Methionine is the hallmark of this site: its flexible, greasy side chain recurs across a patch made mostly of loops, with a few positive charges alongside. The target is a CopC domain-containing protein from Sphingomonas, and the binder is a nanobody. Every structure here is computed, and every verdict on binding comes from a prediction of the interface, not from an experiment.

Target sequence: MRRLILSSAAAMLIAAPAFAHPDLVSSTPAADATVAPTNRVEITFSDKLTAQSVGATLEMVDMPGMRMAAPMKMKAATSVSTDGMTLIATTSKPLPKGTYKLTYHVASADTHGVDGDLAFTVQ

Starting nanobody: DVQLVESGGGVVQPGGSLRLSCVASGYAVSKMAIGWYRQAPGKEREKVAHINPDGYTGYADSAKGRFTISRDESKNTVYLQMNSLRPEDTAAYYCRAFNFEEIRFYWGQGTLVTVSS

In silico complex, binder last:
């Protein structure tokens, strides 16, 4: 009786160099979350961001008792965290009750930009 | 700063009509969400009607079919036309604006409406 030794040869996949794309890792508020009033939206990415290549637009989509047919732009300042991993959008005052959408563009070094959005509710 | 000044309140008999005006200064009424609120003695303030920048209007059930909100951008004014007035419409009426750029609510000082039976 010959013992069959199954050697699992781990194929070393030599990965071709890939440009890192900043993927969304987490956010505060979380996507589709309901939160208390806040003046800050943070999105953390898988790669360091190029601060000169980031942007965000915050919109109010709806407000209780004030049904809206189209989103309204709100004033928000955009920055990148000290470690380069987090897009930060801030408003001058806590957001009132309503539904919101942050639309963003981010890029890392030597990559094309990535567009995305984040929706949340303030109650 | 935005300022809101209400006018047009007064004493009217049941079934009568009044038109309230809310004149805004410091910002265009077409760029704010503007509403009328009322407070009767001993009661909580309640929404009556609103108009949004896109022209969408909404009404409380107590106002539907009797009240009409409108906007005159050339006069920077929002109106509330109140028809078929009832004693229960007796209240102080307040204009409220929300400025989306500033993230700020503004209130007027109110105008009194008395519907005498």
């Amino acid at each position: 009786m010959r013992r069959l030794i199954l050697s699992s040869a781990a194929a070393m996949l030599i990965a071709a160099p890939a440009f890192a794309h900043p993927d969304l890792v987490s956010s505060t508020p979380a996507a589709d979350a309901t939160v208390a009033p806040t003046n800050r939206v943070e999105i953390t990415f898988s790669d360091k961001l190029t601060a000169q290549s980031v942007g965000a637009t915050l919109e109010m989509v709806d407000m209780p008792g004030m049904r809206m047919a189209a989103p309204m732009k709100m004033k928000a300042a955009t920055s990148v965290s000290t470690d380069g991993m987090t897009l930060i959008a801030t408003t001058s005052k806590p957001l009132p009750k309503g539904t919101y959408k942050l639309t963003y563009h981010v890029a890392s070094a030597d990559t094309h930009g990535v567009d995305g959005d984040l929706a949340f509710t303030v109650q | 700063d935005v300022q809101l000044v209400e006018s047009g309140g007064g004493v009217v008999q049941p079934g009568g009509s009044l038109r309230l005006s809310c004149v805004a200064s410091g910002y265009a009424v077409s760029k704010m969400a503007i509403g009328w609120y009322r407070q009767a003695p001993g009661k909580e303030r309640e929404k009556v009607a609103h108009i949004n920048p896109d022209g969408y209007t909404g009404y409380a059930d107590s106002a539907k079919g009797r009240f009409t909100i409108s906007r005159d951008e050339s006069k920077n004014t929002v109106y509330l036309q109140m028809n078929s007035l009832r004693p229960e419409d007796t209240a102080a009426y307040y204009c409220r604006a929300f400025n989306f750029e500033e993230i700020r609510f503004y209130w007027g000082q109110g105008t009194l409406v008395t519907v005498s039976s």

Numbering runs sequentially along each chain, not by an antibody scheme. All mutations are in the binder. Each design is built on and compared with the incumbent, the best design so far, which is initially the starting nanobody.

What does D54S+E101D do? In CDR2, D54 grazes target A69 and A70, while E101 in CDR3 just reaches target K75. The pair is predicted to be harmful and is dropped. The model cannot place the variant with confidence, so there are no new contacts to read, and the two mutations cannot be judged separately.

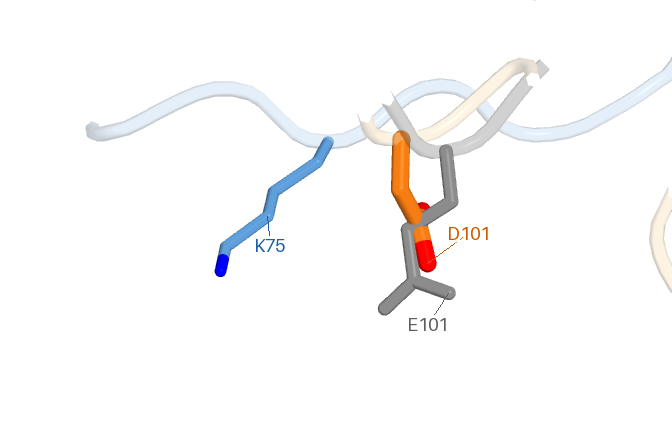
E101D beside target K75, with the old side chain in gray, the new one in orange and the target in blue. Here and below, any dashes link polar atoms that lie close in one sampled model; the discussion ignores those that don't recur across predictions.

How does H50T+N52W fare? Both sit in CDR2, where H50 rests against target M66 and N52 hydrogen-bonds to the backbone of target R67. This design is far less likely to bind, by the model, and is discarded. No reliable pose emerges. Threonine may be too short to reach M66, or tryptophan too bulky to sit so near the target's backbone.

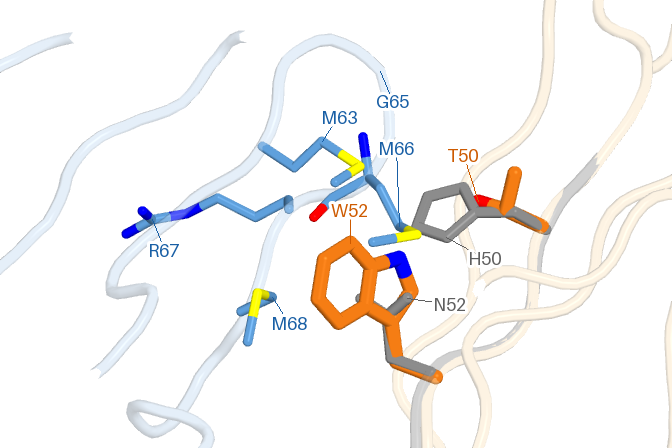
N52W and H50T, overlaid on the incumbent's pose, near target G65, M66, R67 and M68.

What follows from R104D? R104, in CDR3, holds its positive charge close to that of target K93. The mutation is predicted to improve binding, and this design becomes the incumbent. D104 lies against K93 and forms a salt bridge with it, while binder F100 gains contact with target M74. With only one position changed, the likely explanation is that a repulsion has become an attraction.

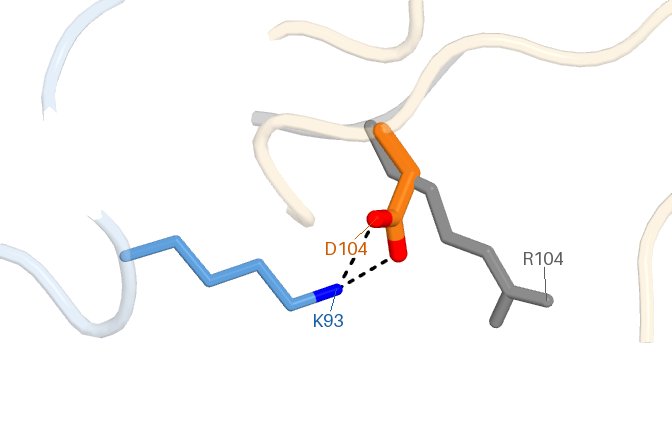
R104D beside target K93.

What about A33Q+E102D? A33 in CDR1 now only brushes target M66, and E102 in CDR3 skims target S92 and K93. Together the mutations are expected to help, and both are carried forward. Q33 presses on M66 and hydrogen-bonds to its backbone, and binder framework residue K47 also settles against M66. D102 stays as peripheral as E102 was. Glutamine's reach and polar tip offer a plausible explanation, though neither mutation is tested alone.

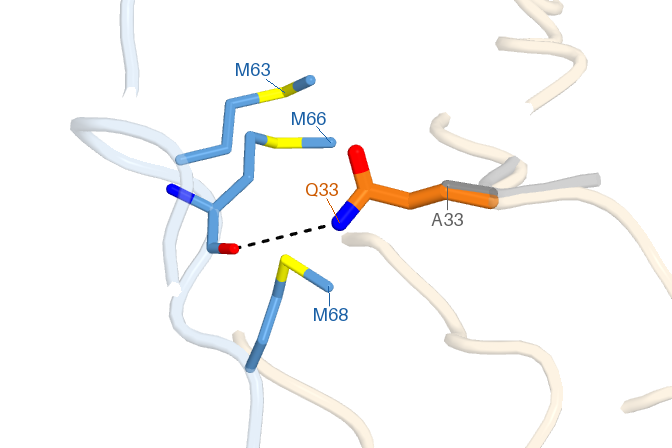
A33Q with target M63, M66 and M68.

What is the effect of Y56W? The CDR2 tyrosine lies against target R67 and A69. Tryptophan is predicted to impair binding severely, so tyrosine stays. W56 touches the same two residues, and binder D102 gains a backbone hydrogen bond with target S92, but Q33 loses its bond to M66. Perhaps the larger ring shifts the way the binder sits; the local contacts alone do not explain the drop.

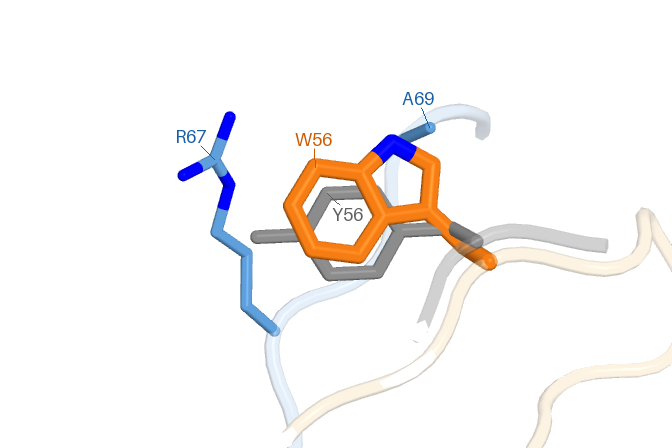
Y56W against target R67 and A69.

How does A28P+Q33L+Y56R compare? A28, in CDR1, has no lasting contact with the target, Q33 both touches and hydrogen-bonds to target M66, and Y56 covers target R67 and A69. The trio is expected to hurt badly and is set aside. P28 remains off the interface. L33 meets target M63 and M66 but has no side-chain group for hydrogen bonding, and R56 only grazes A69, possibly repelled by R67. The binder also loses N52's bond to R67 and E101's contact with target K75.

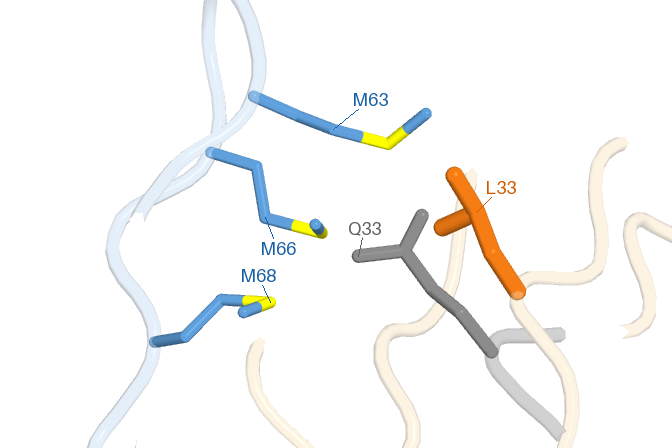
Q33L among target M63, M66 and M68.

What does D54S do by itself? The aspartate makes only glancing contact with target A69 and A70. By the model, the serine variant is much less likely to bind, and D54 is retained. No dependable pose is found. Such light contacts do not account for so large an effect, although the carboxylate might help shape CDR2 or complement a positively charged site.

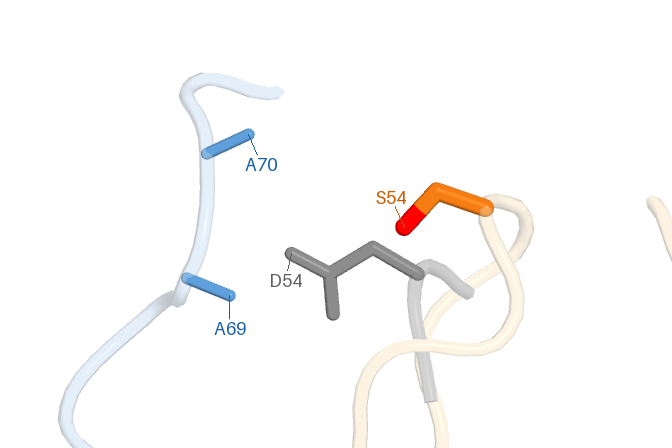
D54S near target A69 and A70.

What comes of K31R+N52S+F105W? K31 in CDR1 makes no consistent target contact, N52 bonds to the backbone of target R67, and F105 in CDR3 leans on target P96. The combination is predicted to be helpful and takes over as the incumbent. R31 stays clear of the target, S52 nestles against target M68, and W105 lies on target M63 and M66. Binder Q33 now also reaches M63 and M68, and D54 bonds to the backbone of target A69, though K47 gives up its contact with M66. A smaller residue at 52 and a broader ring at 105 may let the methionine loop fit more closely, but the credit belongs to the set.

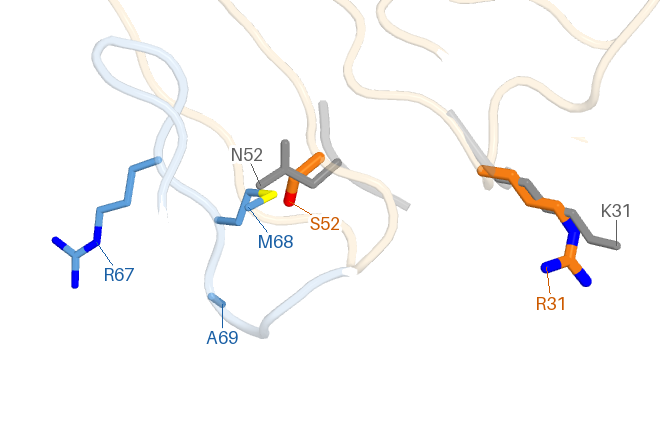
N52S and K31R, shown with target R67, M68 and A69.

Where does I34V+I103P+D104F lead? I34 in CDR1 hardly touches target M66, I103 in CDR3 sits against target M74, T91 and K93, and D104 pairs with the charge of K93. A large loss of binding is predicted, and the incumbent stands. The model settles on no trustworthy pose. Phenylalanine cannot form the salt bridge and proline restricts the loop's backbone, so either could contribute.

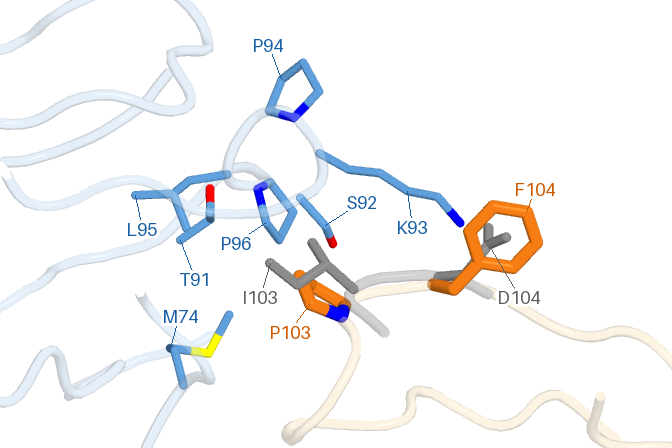
I103P and D104F, overlaid on the incumbent's pose, near target M74, T91 and K93.

What happens with F100L? This CDR3 ring touches three target methionines, M68, M72 and M74. Leucine is predicted to be very harmful and is not kept. The variant has no convincing pose. Methionine sulfur interacts well with aromatic faces, and a smaller, branched side chain probably cannot span the same three partners, hydrophobic though it is.

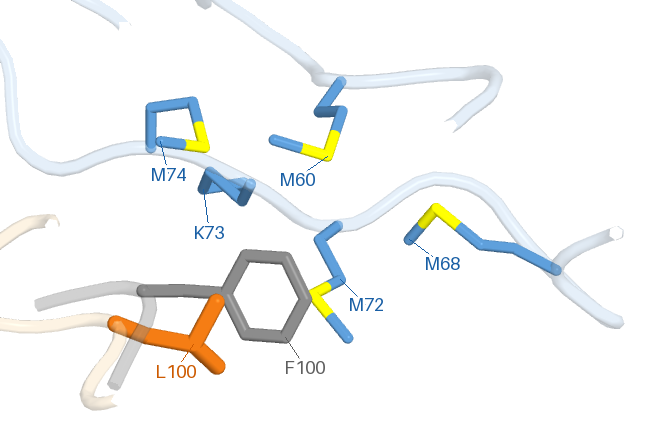
F100L among target M68, M72 and M74.

How does the model judge I34T+H50N+D104E? I34 is at the fringe of target M66, H50 touches M66 and now bonds to the backbone of target R67, and D104 forms the salt bridge to target K93. The set is predicted to impair binding greatly and is rejected. E104 keeps the bridge, T34 has no regular contact, and N50 bonds to the backbone of target G65 instead. Binder S52 picks up M66 and F100 picks up target M63, but Q33 loses its hydrogen bond, and both Q33 and S52 leave target M68. This suggests trouble around the methionine loop more than at the charge pair.

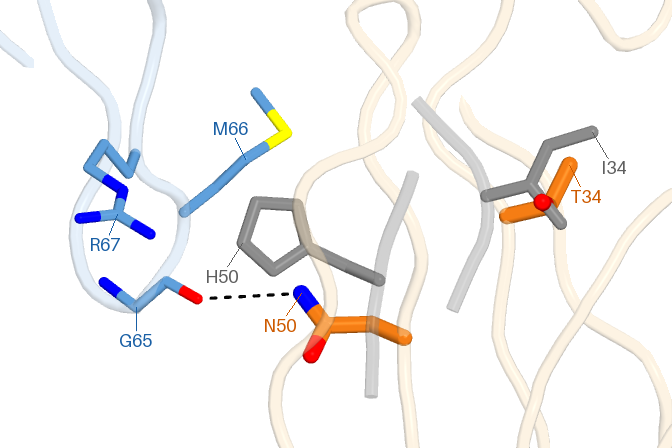
H50N and I34T near target G65, M66 and R67.

What does F100K bring? The starting point is again the ring that spans target M68, M72 and M74. Lysine is expected to hurt, so F100 remains. K100 keeps only M72 of the three and adds a hydrogen bond to the backbone of target K73. Binder Q33 and F98 gain contact with M72, and D54 with target A70. Those additions may explain why lysine fares less poorly than leucine, but they apparently cannot replace the ring.

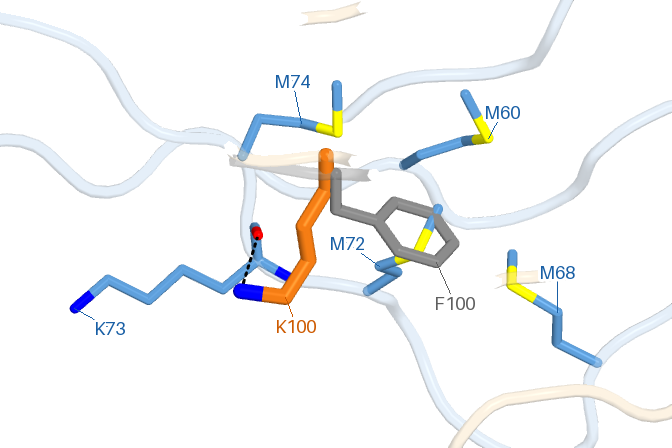
F100K with target M68, M72, K73 and M74.

What is the result of D54S+D102F? By now D54 rests on target A69 and bonds to the backbones of both A69 and A70, whereas D102 only skirts target S92 and K93. This design is far less likely to bind, by the model, and goes no further. S54 scarcely reaches the two alanines. F102 finds target K75 and binder I103 finds target P96, but Q33 loses M63, M68 and its bond to M66. Given the earlier result for D54S alone, the serine is the likelier cause.

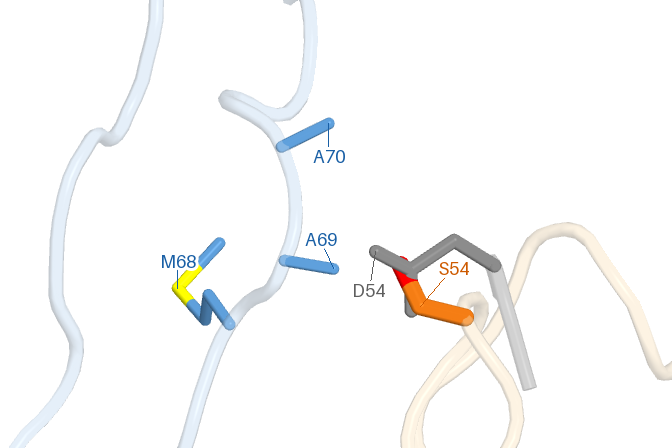
D54S beside target M68, A69 and A70.

How does Q33N+P53F+D104L turn out? Q33 touches target M63, M66 and M68 and bonds to the M66 backbone, P53 in CDR2 sits on target M72, and D104 pairs with target K93. The mutations are predicted to be highly harmful, and none is adopted. The model offers no firm placement. A shorter reach at 33, added bulk at 53 and a missing charge at 104 are all possible reasons.

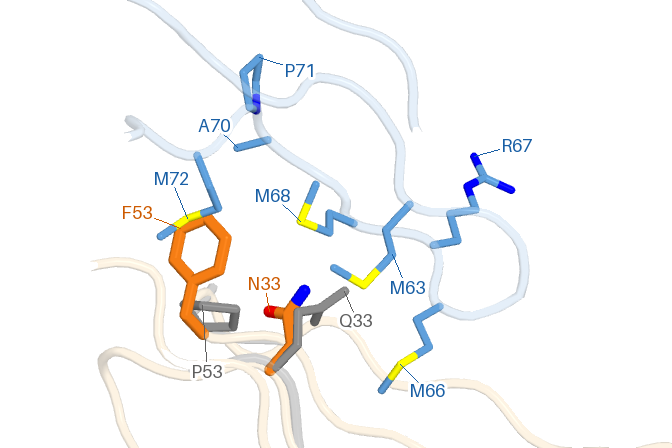
Q33N and P53F, overlaid on the incumbent's pose, near target M63, M66, M68 and M72.

What should we expect from Q33I+Y56R+D102E? Q33 holds its three target methionines, Y56 lies along target R67 and A69, and D102 is at the edge of target S92 and K93. The model expects this set to hurt a great deal, leaving the incumbent in place. I33 touches only M66, without the hydrogen bond, R56 touches only A69, and E102 remains marginal. Binder S52 also comes away from target M68, and D54 no longer rests on A69. Thinner coverage of this loop probably underlies the result.

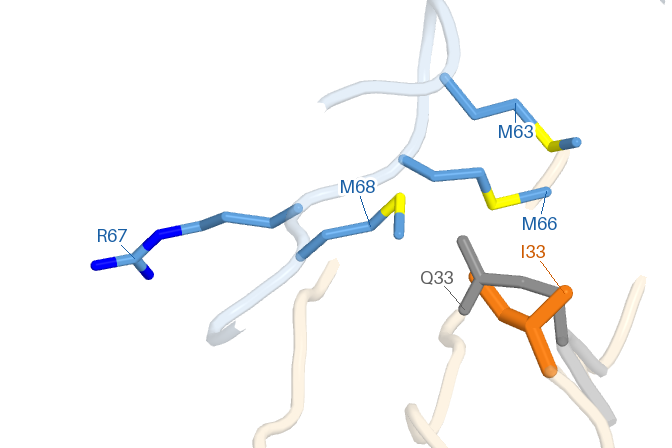
Q33I among target M63, M66, R67 and M68.

What does S52N+D54E change? S52 fits against target M68, and D54 bonds to the backbone of target A69 and A70. Binding is predicted to be heavily impaired, and both mutations are dropped. N52 merely brushes target R67, M68 and A69, while E54 grazes A70 and M72. Binder Q33 loses target M63 and M68, and Y56 loses R67. Both replacements are longer and may hold the loop away; keeping the negative charge does not suffice in this pair.

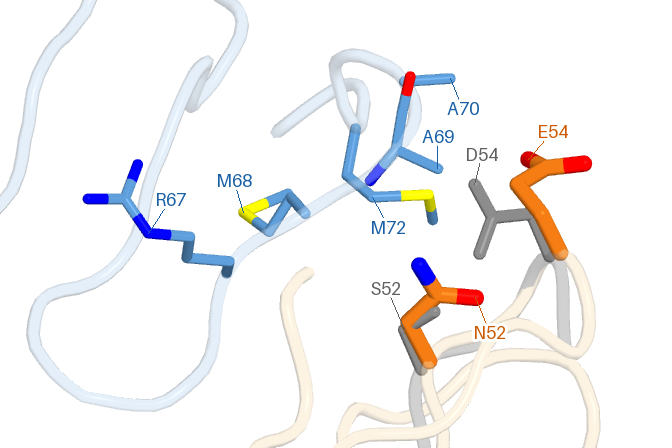
D54E and S52N along target R67, M68, A69, A70 and M72.

What about Y56I+I103V? Y56 contacts target R67 and A69, and I103 contacts target M74, T91 and K93. The pair is predicted to be strongly harmful and is not carried forward. V103 keeps all three partners and adds target L95, while binder D102 gains a backbone bond with target S92 and D104 lies closer against K93. I56, however, keeps only A69. Losing the ring beside R67 is the more plausible cause, though it is not isolated.

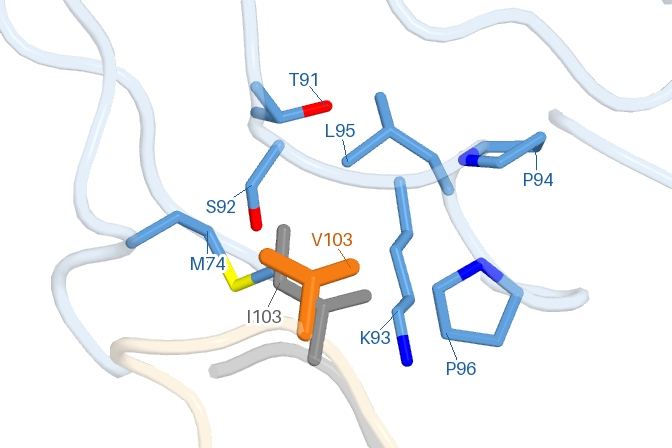
I103V with target M74, T91, K93 and L95.

The best design overall carries K31R+A33Q+N52S+E102D+R104D+F105W. It is far more likely to bind than the starting nanobody, by the model, and its interface is predicted with confidence.

Final nanobody: DVQLVESGGGVVQPGGSLRLSCVASGYAVSRMQIGWYRQAPGKEREKVAHISPDGYTGYADSAKGRFTISRDESKNTVYLQMNSLRPEDTAAYYCRAFNFEDIDWYWGQGTLVTVSS

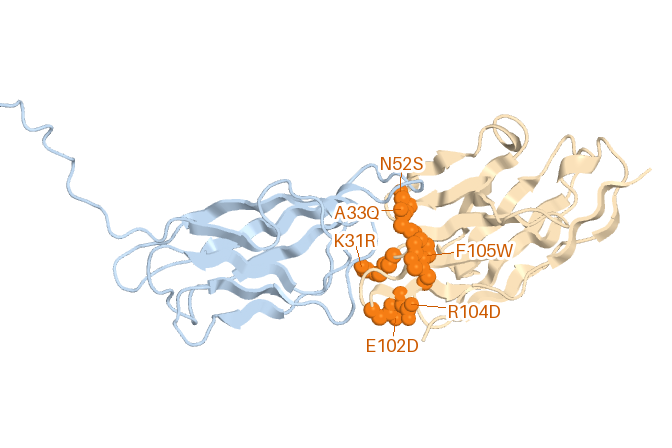
The final complex, with the target in pale blue, the binder in pale orange and side chains that differ from the start as orange spheres.

For this target, the predictions favor a binder that covers the methionines with aromatic rings and hydrogen-bonds to the loop backbone around them. In CDR3, F100 spans target M68, M72 and M74, F98 covers M60, M63, M74 and P96, and W105 meets M63 and M66. Hydrophobic I103 sits against M74, T91 and K93, and position 104 favors a negative charge opposite K93.

Along the target's loop from G65 to A70, the favored binder residues are glutamine at 33, histidine at 50 and aspartate at 54, all bonding to the backbone, as does framework K47. A small serine at 52 and tyrosine at 56 complete the fit, with P53 resting on target M72. Support is firmest at 54, 56, 100 and 104, where mutations are tested singly; the other preferences rest on combinations or on contacts alone.

The predictions argue against arginine facing target K93, leucine or lysine at 100, serine at 54 and tryptophan at 56. They also discourage assuming that a similar side chain will behave alike, or that a lightly touching residue is free to change.